# Nanobody variants against L-rhamnose mutarotase

The target is bacterial L-rhamnose mutarotase: MSLEVVAFKMQLNPGQSAEYKRRHDDIWPELSQALRDAGVIDYSIHLDDETNTLFAVMKRKTNHGLDELSNTDLMQRWWAHMADIMQTNPDNVPISTPLTNLFEL

The starting nanobody, numbered sequentially along its chain, is: QLQLQESGPGLVKPSETLSLTCTVSGGVSIKGRAYWGWIRQPPGKGLEWIGHIYYTGSALYEPSLENRVTISVDTSKNQFSLKLSSVTAADTAVYYCARKGAWGAFSHRGQGTLVTVSS

Predicted structure:
């Protein structure tokens, strides 16, 4: 089994950290399952309060199904659900920037 | 199966504009929910992110390059492009076009094309 760790950042709207956490604490069970079915092993999202930058780190199978997940109604509904509190593209996909992997233990 | 192919001149004179095109094929539309980007590897150095564009036209660039770089999408041709102006020898590198999904780093790349900046 070949695994990879990726990291990226997104932008939260000012003042929305508690709401962002609340919505993820209430993540739809079918979305949580869809992420695991696509090959996600670990996924954490962290906030830098000073800049409202969300830092995401994900461990996943290299042959993951996340691109297919992106085209599902389920994923698009989740992105629409989240779009009012963060920066997104016009189709609600979060604006994101990749981060460079410099070290893994 | 996704295929990415870089095309453009391999030699560019200093102060001129480096111009590359990436053709997306293999049954994959550039209008998917994905980012299309350019990365480069200067001789003896690691990979450097140049920038990326979402198919709707929204682009982000590496801050040190922002004033010299433009990435564009042509959805009718299933292509995206890079223009890097005012090049110097420091811009000599292998340039790759690549796809990034909604989560993570660029993972699908073209073969790369060497661009040498030389008089």
């Amino acid at each position: 089994m070949s695994l990879e760790v990726v990291a990226f950042k997104m932008q939260l709207n000012p003042g929305q950290s508690a709401e962002y956490k609340r919505r993820h604490d209430d993540i739809w069970p079918e979305l949580s399952q869809a992420l695991r079915d696509a090959g996600v092993i670990d996924y954490s999202i962290h906030l830098d309060d000073e800049t409202n930058t969300l830092f995401a780190v994900m461990k996943r199978k290299t042959n993951h199904g996340l691109d297919e997940l992106s085209n599902t109604d389920l994923m698009q509904r989740w992105w629409a659900h989240m779009a009012d509190i963060m920066q997104t593209n016009p189709d609600n996909v979060p604006i994101s920037t990749p981060l460079t992997n410099l070290f893994e233990l | 199966q996704l295929q990415l192919q870089e095309s453009g001149p391999g030699l560019v004179k200093p102060s001129e504009t480096l111009s590359l095109t990436c053709t997306v094929s293999g049954g994959v539309s550039i209008k998917g929910r994905a980012y299309w980007g350019w990365i480069r590897q200067p001789p003896g150095k690691g990979l450097e992110w140049i920038g990326h564009i979402y198919y709707t036209g929204s682009a982000l660039y590496e801050p040190s390059l922002e004033n010299r770089v433009t990435i564009s999408v042509d959805t009718s041709k299933n292509q995206f492009s890079l223009k890097l102006s005012s090049v110097t020898a420091a811009d000599t590198a292998v340039y790759y076009c690549a796809r990034k999904g909604a989560w993570g780093a660029f993972s699908h790349r073209g073969q790369g094309t060497l661009v040498t900046v030389s008089s």

All structures and binding effects here come from computation rather than measurement.

## 1. Y54W+A102Y

Is Y54W+A102Y worth synthesizing if the goal is tighter binding?

No, it is predicted to bind worse than the starting design, which remains the incumbent. In CDR2, W54 keeps the tyrosine's contacts with target N89, D91 and V93. In CDR3, A102 rests against target W79, while Y102 also reaches F8, M10, V93, P94 and S96. However, binder R33 and W49 lose packing, so the added bulk may unsettle the fit elsewhere.

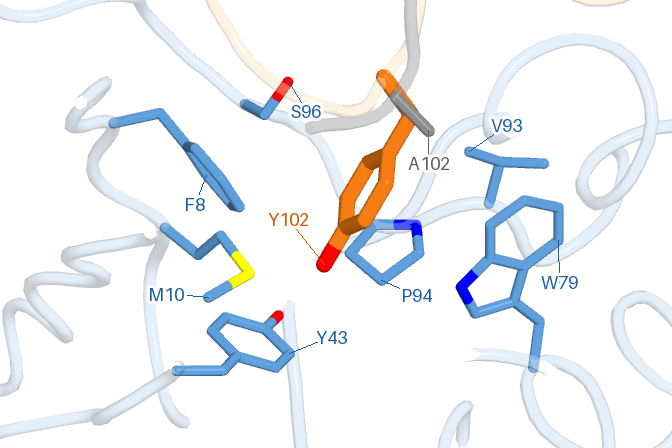
A102Y near target F8, M10, W79 and S96, with the old side chain gray, the new one orange and target residues blue. Here and below, any dashes link polar atoms that lie close in one sampled model; only those that persist from model to model count as bonds in the text.

## 2. R33M+R99H+W103Y

How does R33M+R99H+W103Y fare against the incumbent?

It fares far worse in the prediction and cannot be reliably placed on the target. In the incumbent, R33 and R99 form salt bridges with target D91 and D67, respectively, and W103 fills a hydrophobic pocket that includes target F8, M58, L66, M75 and W79. The candidate alters all of these together, so no single change takes the blame.

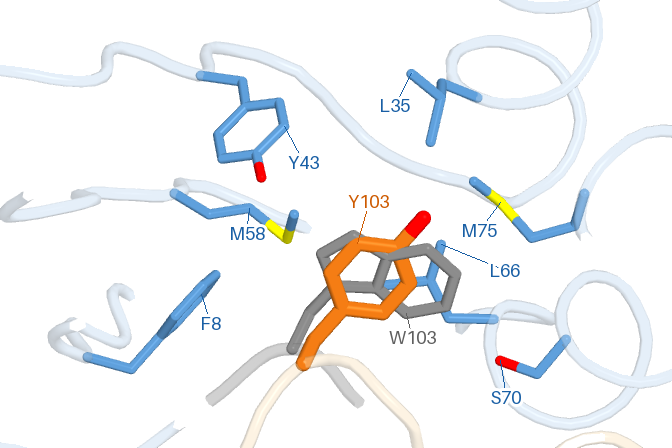
W103Y among target F8, Y43, M58, L66 and M75.

## 3. S58W

Would S58W disrupt binding to the target?

Yes, modelled binding weakens. S58 in CDR2 only grazes target N89, whereas tryptophan lies against N89, P90 and I95. Meanwhile, binder Y35 trades its hydrogen bonds to target N89 and the P94 backbone for a bond to D91, and binder R33 leaves target V93. These rearrangements may cost more than the new packing returns.

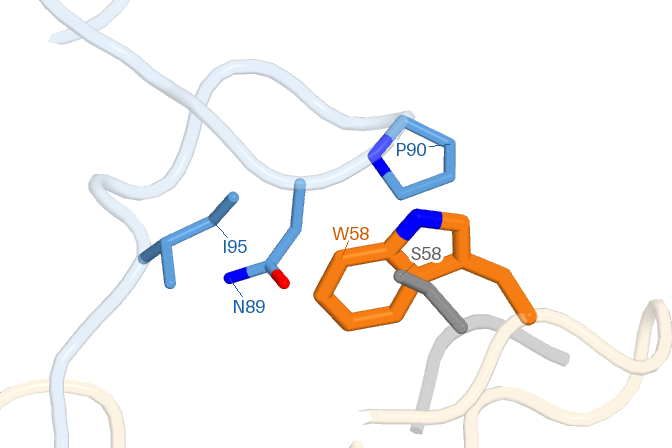
S58W beside target N89, P90 and I95.

## 4. A105V

Is A105V worth making for tighter binding?

Yes, it likely is: predicted binding improves, and this candidate becomes the incumbent. A105 in CDR3 hardly reaches target V6 and P98, while valine's branched side chain settles against them. Better coverage of this nonpolar patch plausibly outweighs the contact that binder W49 loses with target P98.

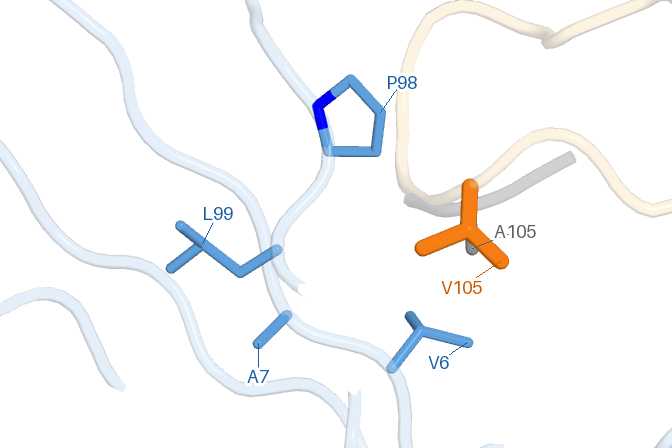
A105V beside target V6, A7, P98 and L99.

## 5. S58W

With V105 in place, how does S58W compare with the incumbent?

It is again predicted to fare worse. Serine's faint contact with target N89 and P90 gives way to packing against P90 and I95. Binder R33 loses its hold on target Q76 and V93, and binder Y35 again loses its bond to the target P94 backbone. In this setting, tryptophan seems to fit at CDR1's expense.

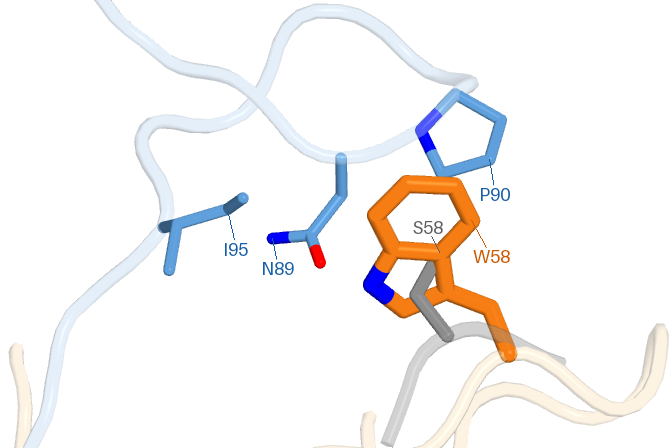
S58W with target N89, P90 and I95.

## 6. Y54H+G101P

Would Y54H+G101P disrupt binding?

Yes, computed binding is far worse. Y54 lies against target N89, D91 and V93 and hydrogen-bonds to D91, but the smaller histidine only brushes D91. P101 in CDR3, like the glycine before it, has little contact with target D67, though it may constrain the loop. Binder Y35 also loses its bonds to the target backbone. Either change could be responsible.

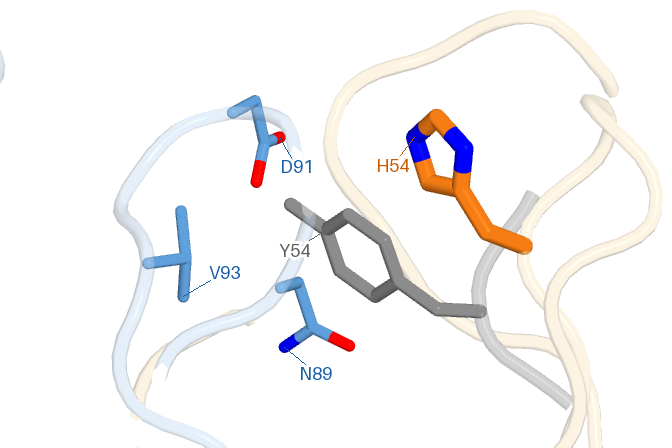
Y54H near target N89, D91 and V93.

## 7. Y55Q+F106Y

Does Y55Q+F106Y merit synthesis as a route to tighter binding?

No, it is expected to bind far worse, and no dependable arrangement of the complex emerges. In the incumbent, Y55 in CDR2 hydrogen-bonds to target D91, and F106 in CDR3 rests on target P98. Glutamine might miss that bond, or the added hydroxyl at 106 might fit poorly, but neither idea can be checked without a reliable structure.

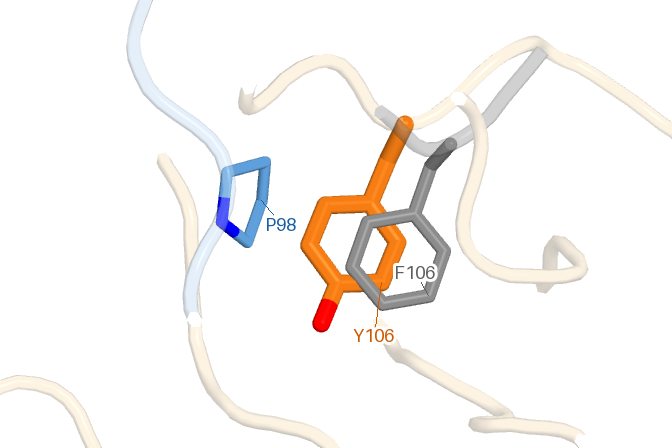
F106Y near target P98, with the variant superimposed on the earlier design's pose.

## 8. Y55N+G104L+V105I

How does Y55N+G104L+V105I fare against the incumbent?

It fares far worse in the model. N55 does not keep the bond to target D91. L104 presses against target F8 and P98, which glycine only skims, while I105 meets target H64 and L66 instead of valine's V6 and P98. That switch suggests a displaced CDR3, as does the lost hydrogen bond from binder K100 to target S96.

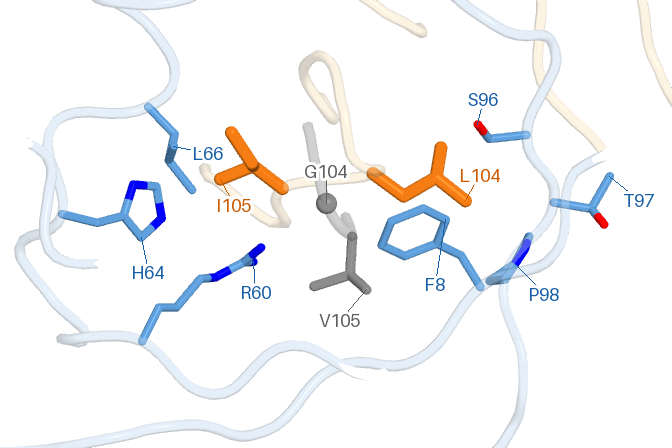
G104L+V105I near target F8, H64, L66 and P98, with the old binder superimposed on the new pose.

## 9. R33Y+Y35D+V105A

Would R33Y+Y35D+V105A disrupt binding?

No, it enhances predicted binding, and all three changes carry forward. In CDR1, Y33 gives up arginine's salt bridge to target D91 but keeps the hydrogen bond to Q76 and extends its packing to S70, W79 and D91. D35 loses tyrosine's bonds to target N89 and the P94 and S96 backbone, and A105 keeps target V6 but lets go of P98. The broad aromatic contact at 33 is a plausible source of the gain, though no candidate isolates it.

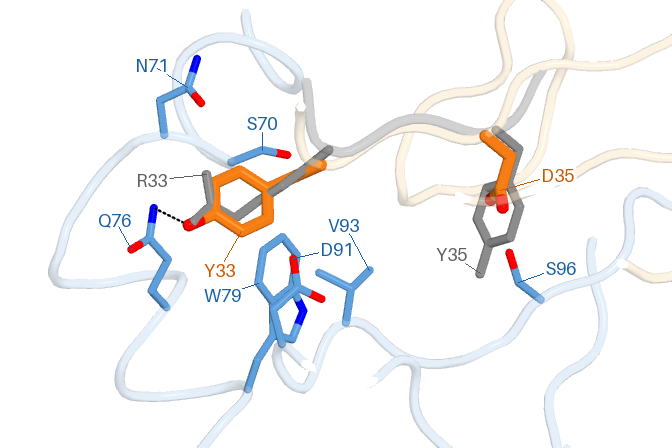
R33Y+Y35D near target S70, Q76, W79, D91 and V93.

## 10. W103F

Is W103F worth synthesizing for tighter binding?

Probably not, as predicted binding looks about the same, and W103 stays. Phenylalanine retains target M58, L66, M75 and W79 and the backbone hydrogen bond to R60, losing F8, Y43 and L69 while gaining L35. The pocket appears to accept a smaller nonpolar ring.

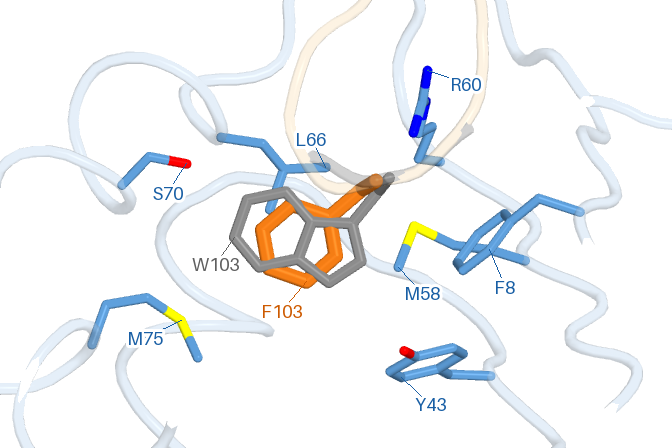
W103F among target F8, M58, R60, L66 and M75.

## 11. R99D

How does R99D compare with the incumbent?

Its predicted binding is far worse, with no trustworthy placement on the target. R99 in CDR3 forms a salt bridge with D67 on a target helix. Aspartate removes that attraction and would face D67 with a like charge, which probably explains why this single change is so costly.

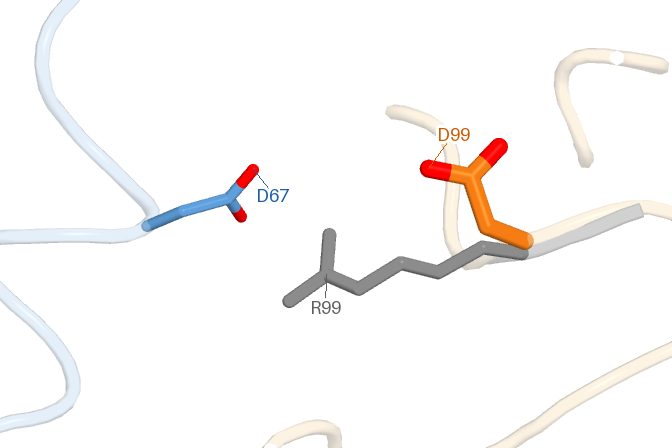
R99D near target D67, with the variant superimposed on the earlier design's pose.

## 12. D35Y+S58W

Would D35Y+S58W impair binding?

Yes, binding is computed to be weaker. Where D35 has no lasting contact, Y35 hydrogen-bonds to the target P94 backbone, and W58 replaces serine's light touch on target N89 with packing against P90 and I95. These gains do not explain the decline, although Y35 notably fails to recover its earlier bonds to target N89 and S96.

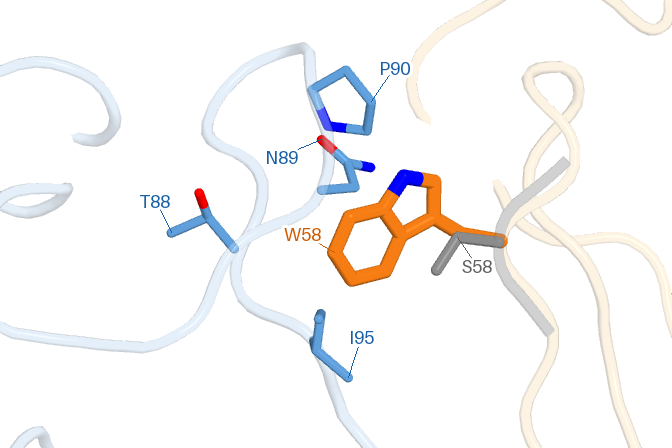
S58W beside target T88, N89, P90 and I95.

## 13. D35Y+K100E

If tighter binding is the goal, is D35Y+K100E worth making?

Yes, it likely is: modelled binding improves, and this candidate becomes the incumbent. Unlike the idle aspartate, Y35 hydrogen-bonds to target N89 and the backbone of P94 and S96. In CDR3, E100 stays against target P98 but lacks lysine's bond to S96, and binder F106 slips off P98. The restored tyrosine network may drive the gain, but its share cannot be separated from that of the charge reversal.

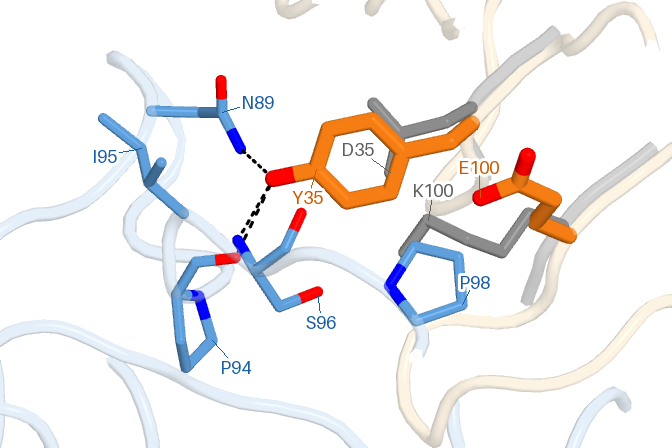
D35Y+K100E near target N89, P94, S96 and P98.

## 14. Y54H+Y55R

How does Y54H+Y55R fare against the incumbent?

It is predicted to fare far worse. The incumbent's Y54 covers target N89, D91 and V93 and bonds to D91, while Y55 sits at the edge of D91. Neither replacement holds on to the target, even though arginine could in principle pair with that aspartate. Binder W103 also loses its backbone bond to target R60. Y54H is the common suspect with candidate 6, but it is never tested alone.

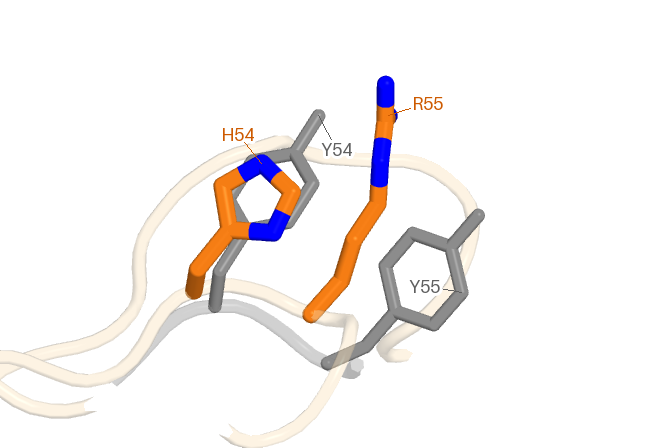
Y54H+Y55R with the old binder superimposed on the new pose and no target residue near enough to draw.

## 15. Y33P

Would Y33P disrupt binding?

No, predicted binding looks undisturbed, and the incumbent keeps Y33. Proline stays against target S70, N71 and W79 but loses Q76, D91 and V93, including the hydrogen bond to Q76. This suggests that the helical surface both rings cover matters more here than tyrosine's longer reach.

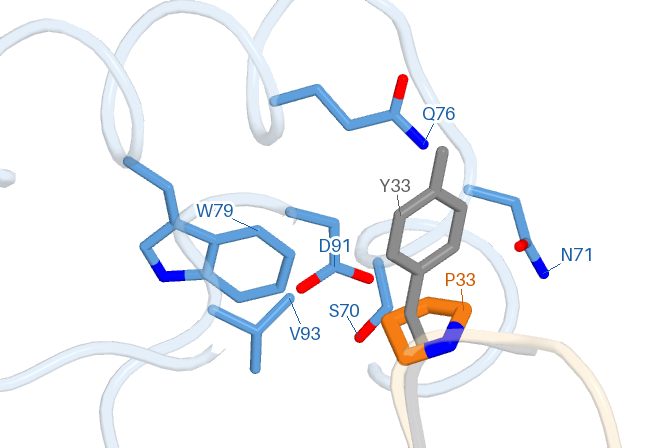
Y33P near target S70, N71, Q76, W79, D91 and V93.

## 16. Y35F+S107E

Is Y35F+S107E worth synthesizing for a tighter complex?

No, it is expected to bind worse. Without the hydroxyl, F35 leans on target V93 but loses the bonds to N89, P94 and S96. In CDR3, S107 scarcely meets target D67, while E107 gains a salt bridge to target R60 and a hydrogen bond to H64 but brings negative charge close to D67. The lost bonds, the repulsion or both may outweigh those gains.

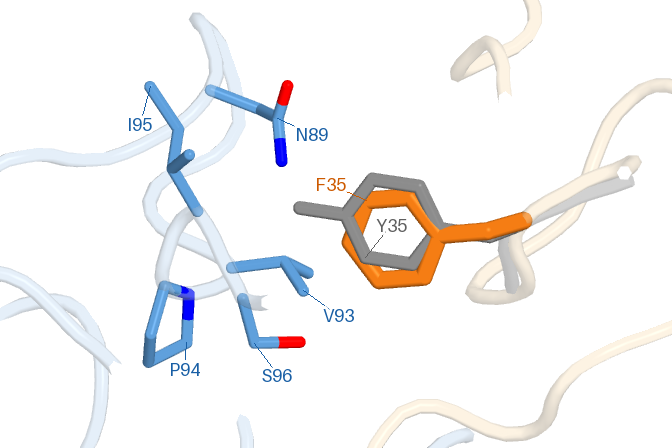
Y35F beside target N89, V93, P94, I95 and S96.

## 17. S58W+L60T

How does S58W+L60T compare with the incumbent?

It fares better in the prediction, and both changes are kept. W58 covers target N89, P90 and I95, where serine only grazes N89. Nearby in CDR2, L60 skims target I95, S96 and T97, and T60 skims only I95. Binder Y35 loses its bond to the target S96 backbone but gains a bond to the V93 backbone and packing against V93 and P94.

Every candidate pairing W58 with L60 is predicted to lose ground, so the smaller threonine may give tryptophan room to settle. The incumbent also differs from the earlier ones, however, and L60T could help on its own.

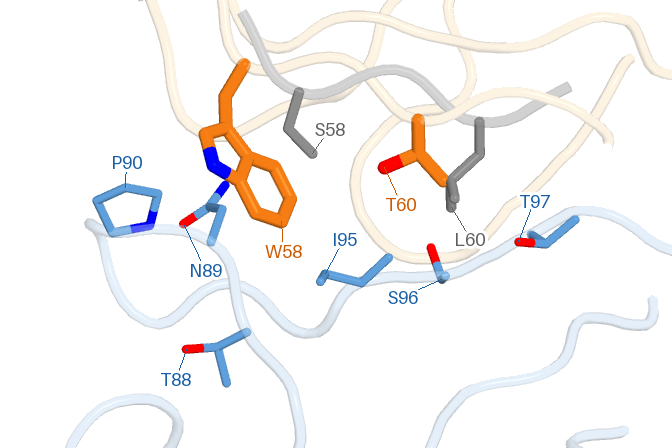
S58W+L60T near target N89, P90, I95, S96 and T97.

## What the target wants from a binder

The best design overall carries R33Y+S58W+L60T+K100E and is predicted to bind far better than the start, with a confidently modelled interface: QLQLQESGPGLVKPSETLSLTCTVSGGVSIKGYAYWGWIRQPPGKGLEWIGHIYYTGWATYEPSLENRVTISVDTSKNQFSLKLSSVTAADTAVYYCAREGAWGAFSHRGQGTLVTVSS

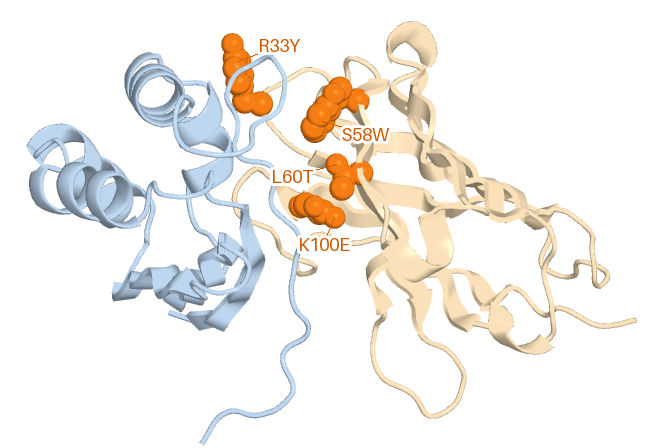
The final complex, with the target pale blue, the binder pale orange and side chains that differ from the start as orange spheres.

In CDR3, the predictions favor a positive arginine at 99 opposite target D67, and a hydrophobic aromatic at 103, tryptophan or phenylalanine, in the pocket lined by target M58, L66, M75 and W79. Small residues appear safest at binder 102 and 104. At 105, valine improves on alanine when changed alone, although the best design meets target V6 with alanine.

In CDR1 and CDR2, they favor tyrosine or proline at 33 against target S70 and W79, and tyrosines at 35 and 54 to pack and hydrogen-bond along the target loop from N89 to S96. Tryptophan at 58 covers target P90 and I95, but appears in an improved candidate only alongside binder T60 and E100.

The predictions argue against aspartate at binder 99 and against W58 with L60. Less certainly, because these changes come in combinations, they disfavor histidine at 54, phenylalanine at 35 and bulk on either side of W103. Extra contacts alone are a poor guide, since a larger side chain can gain surface while its neighbors lose their hydrogen bonds to the target loop.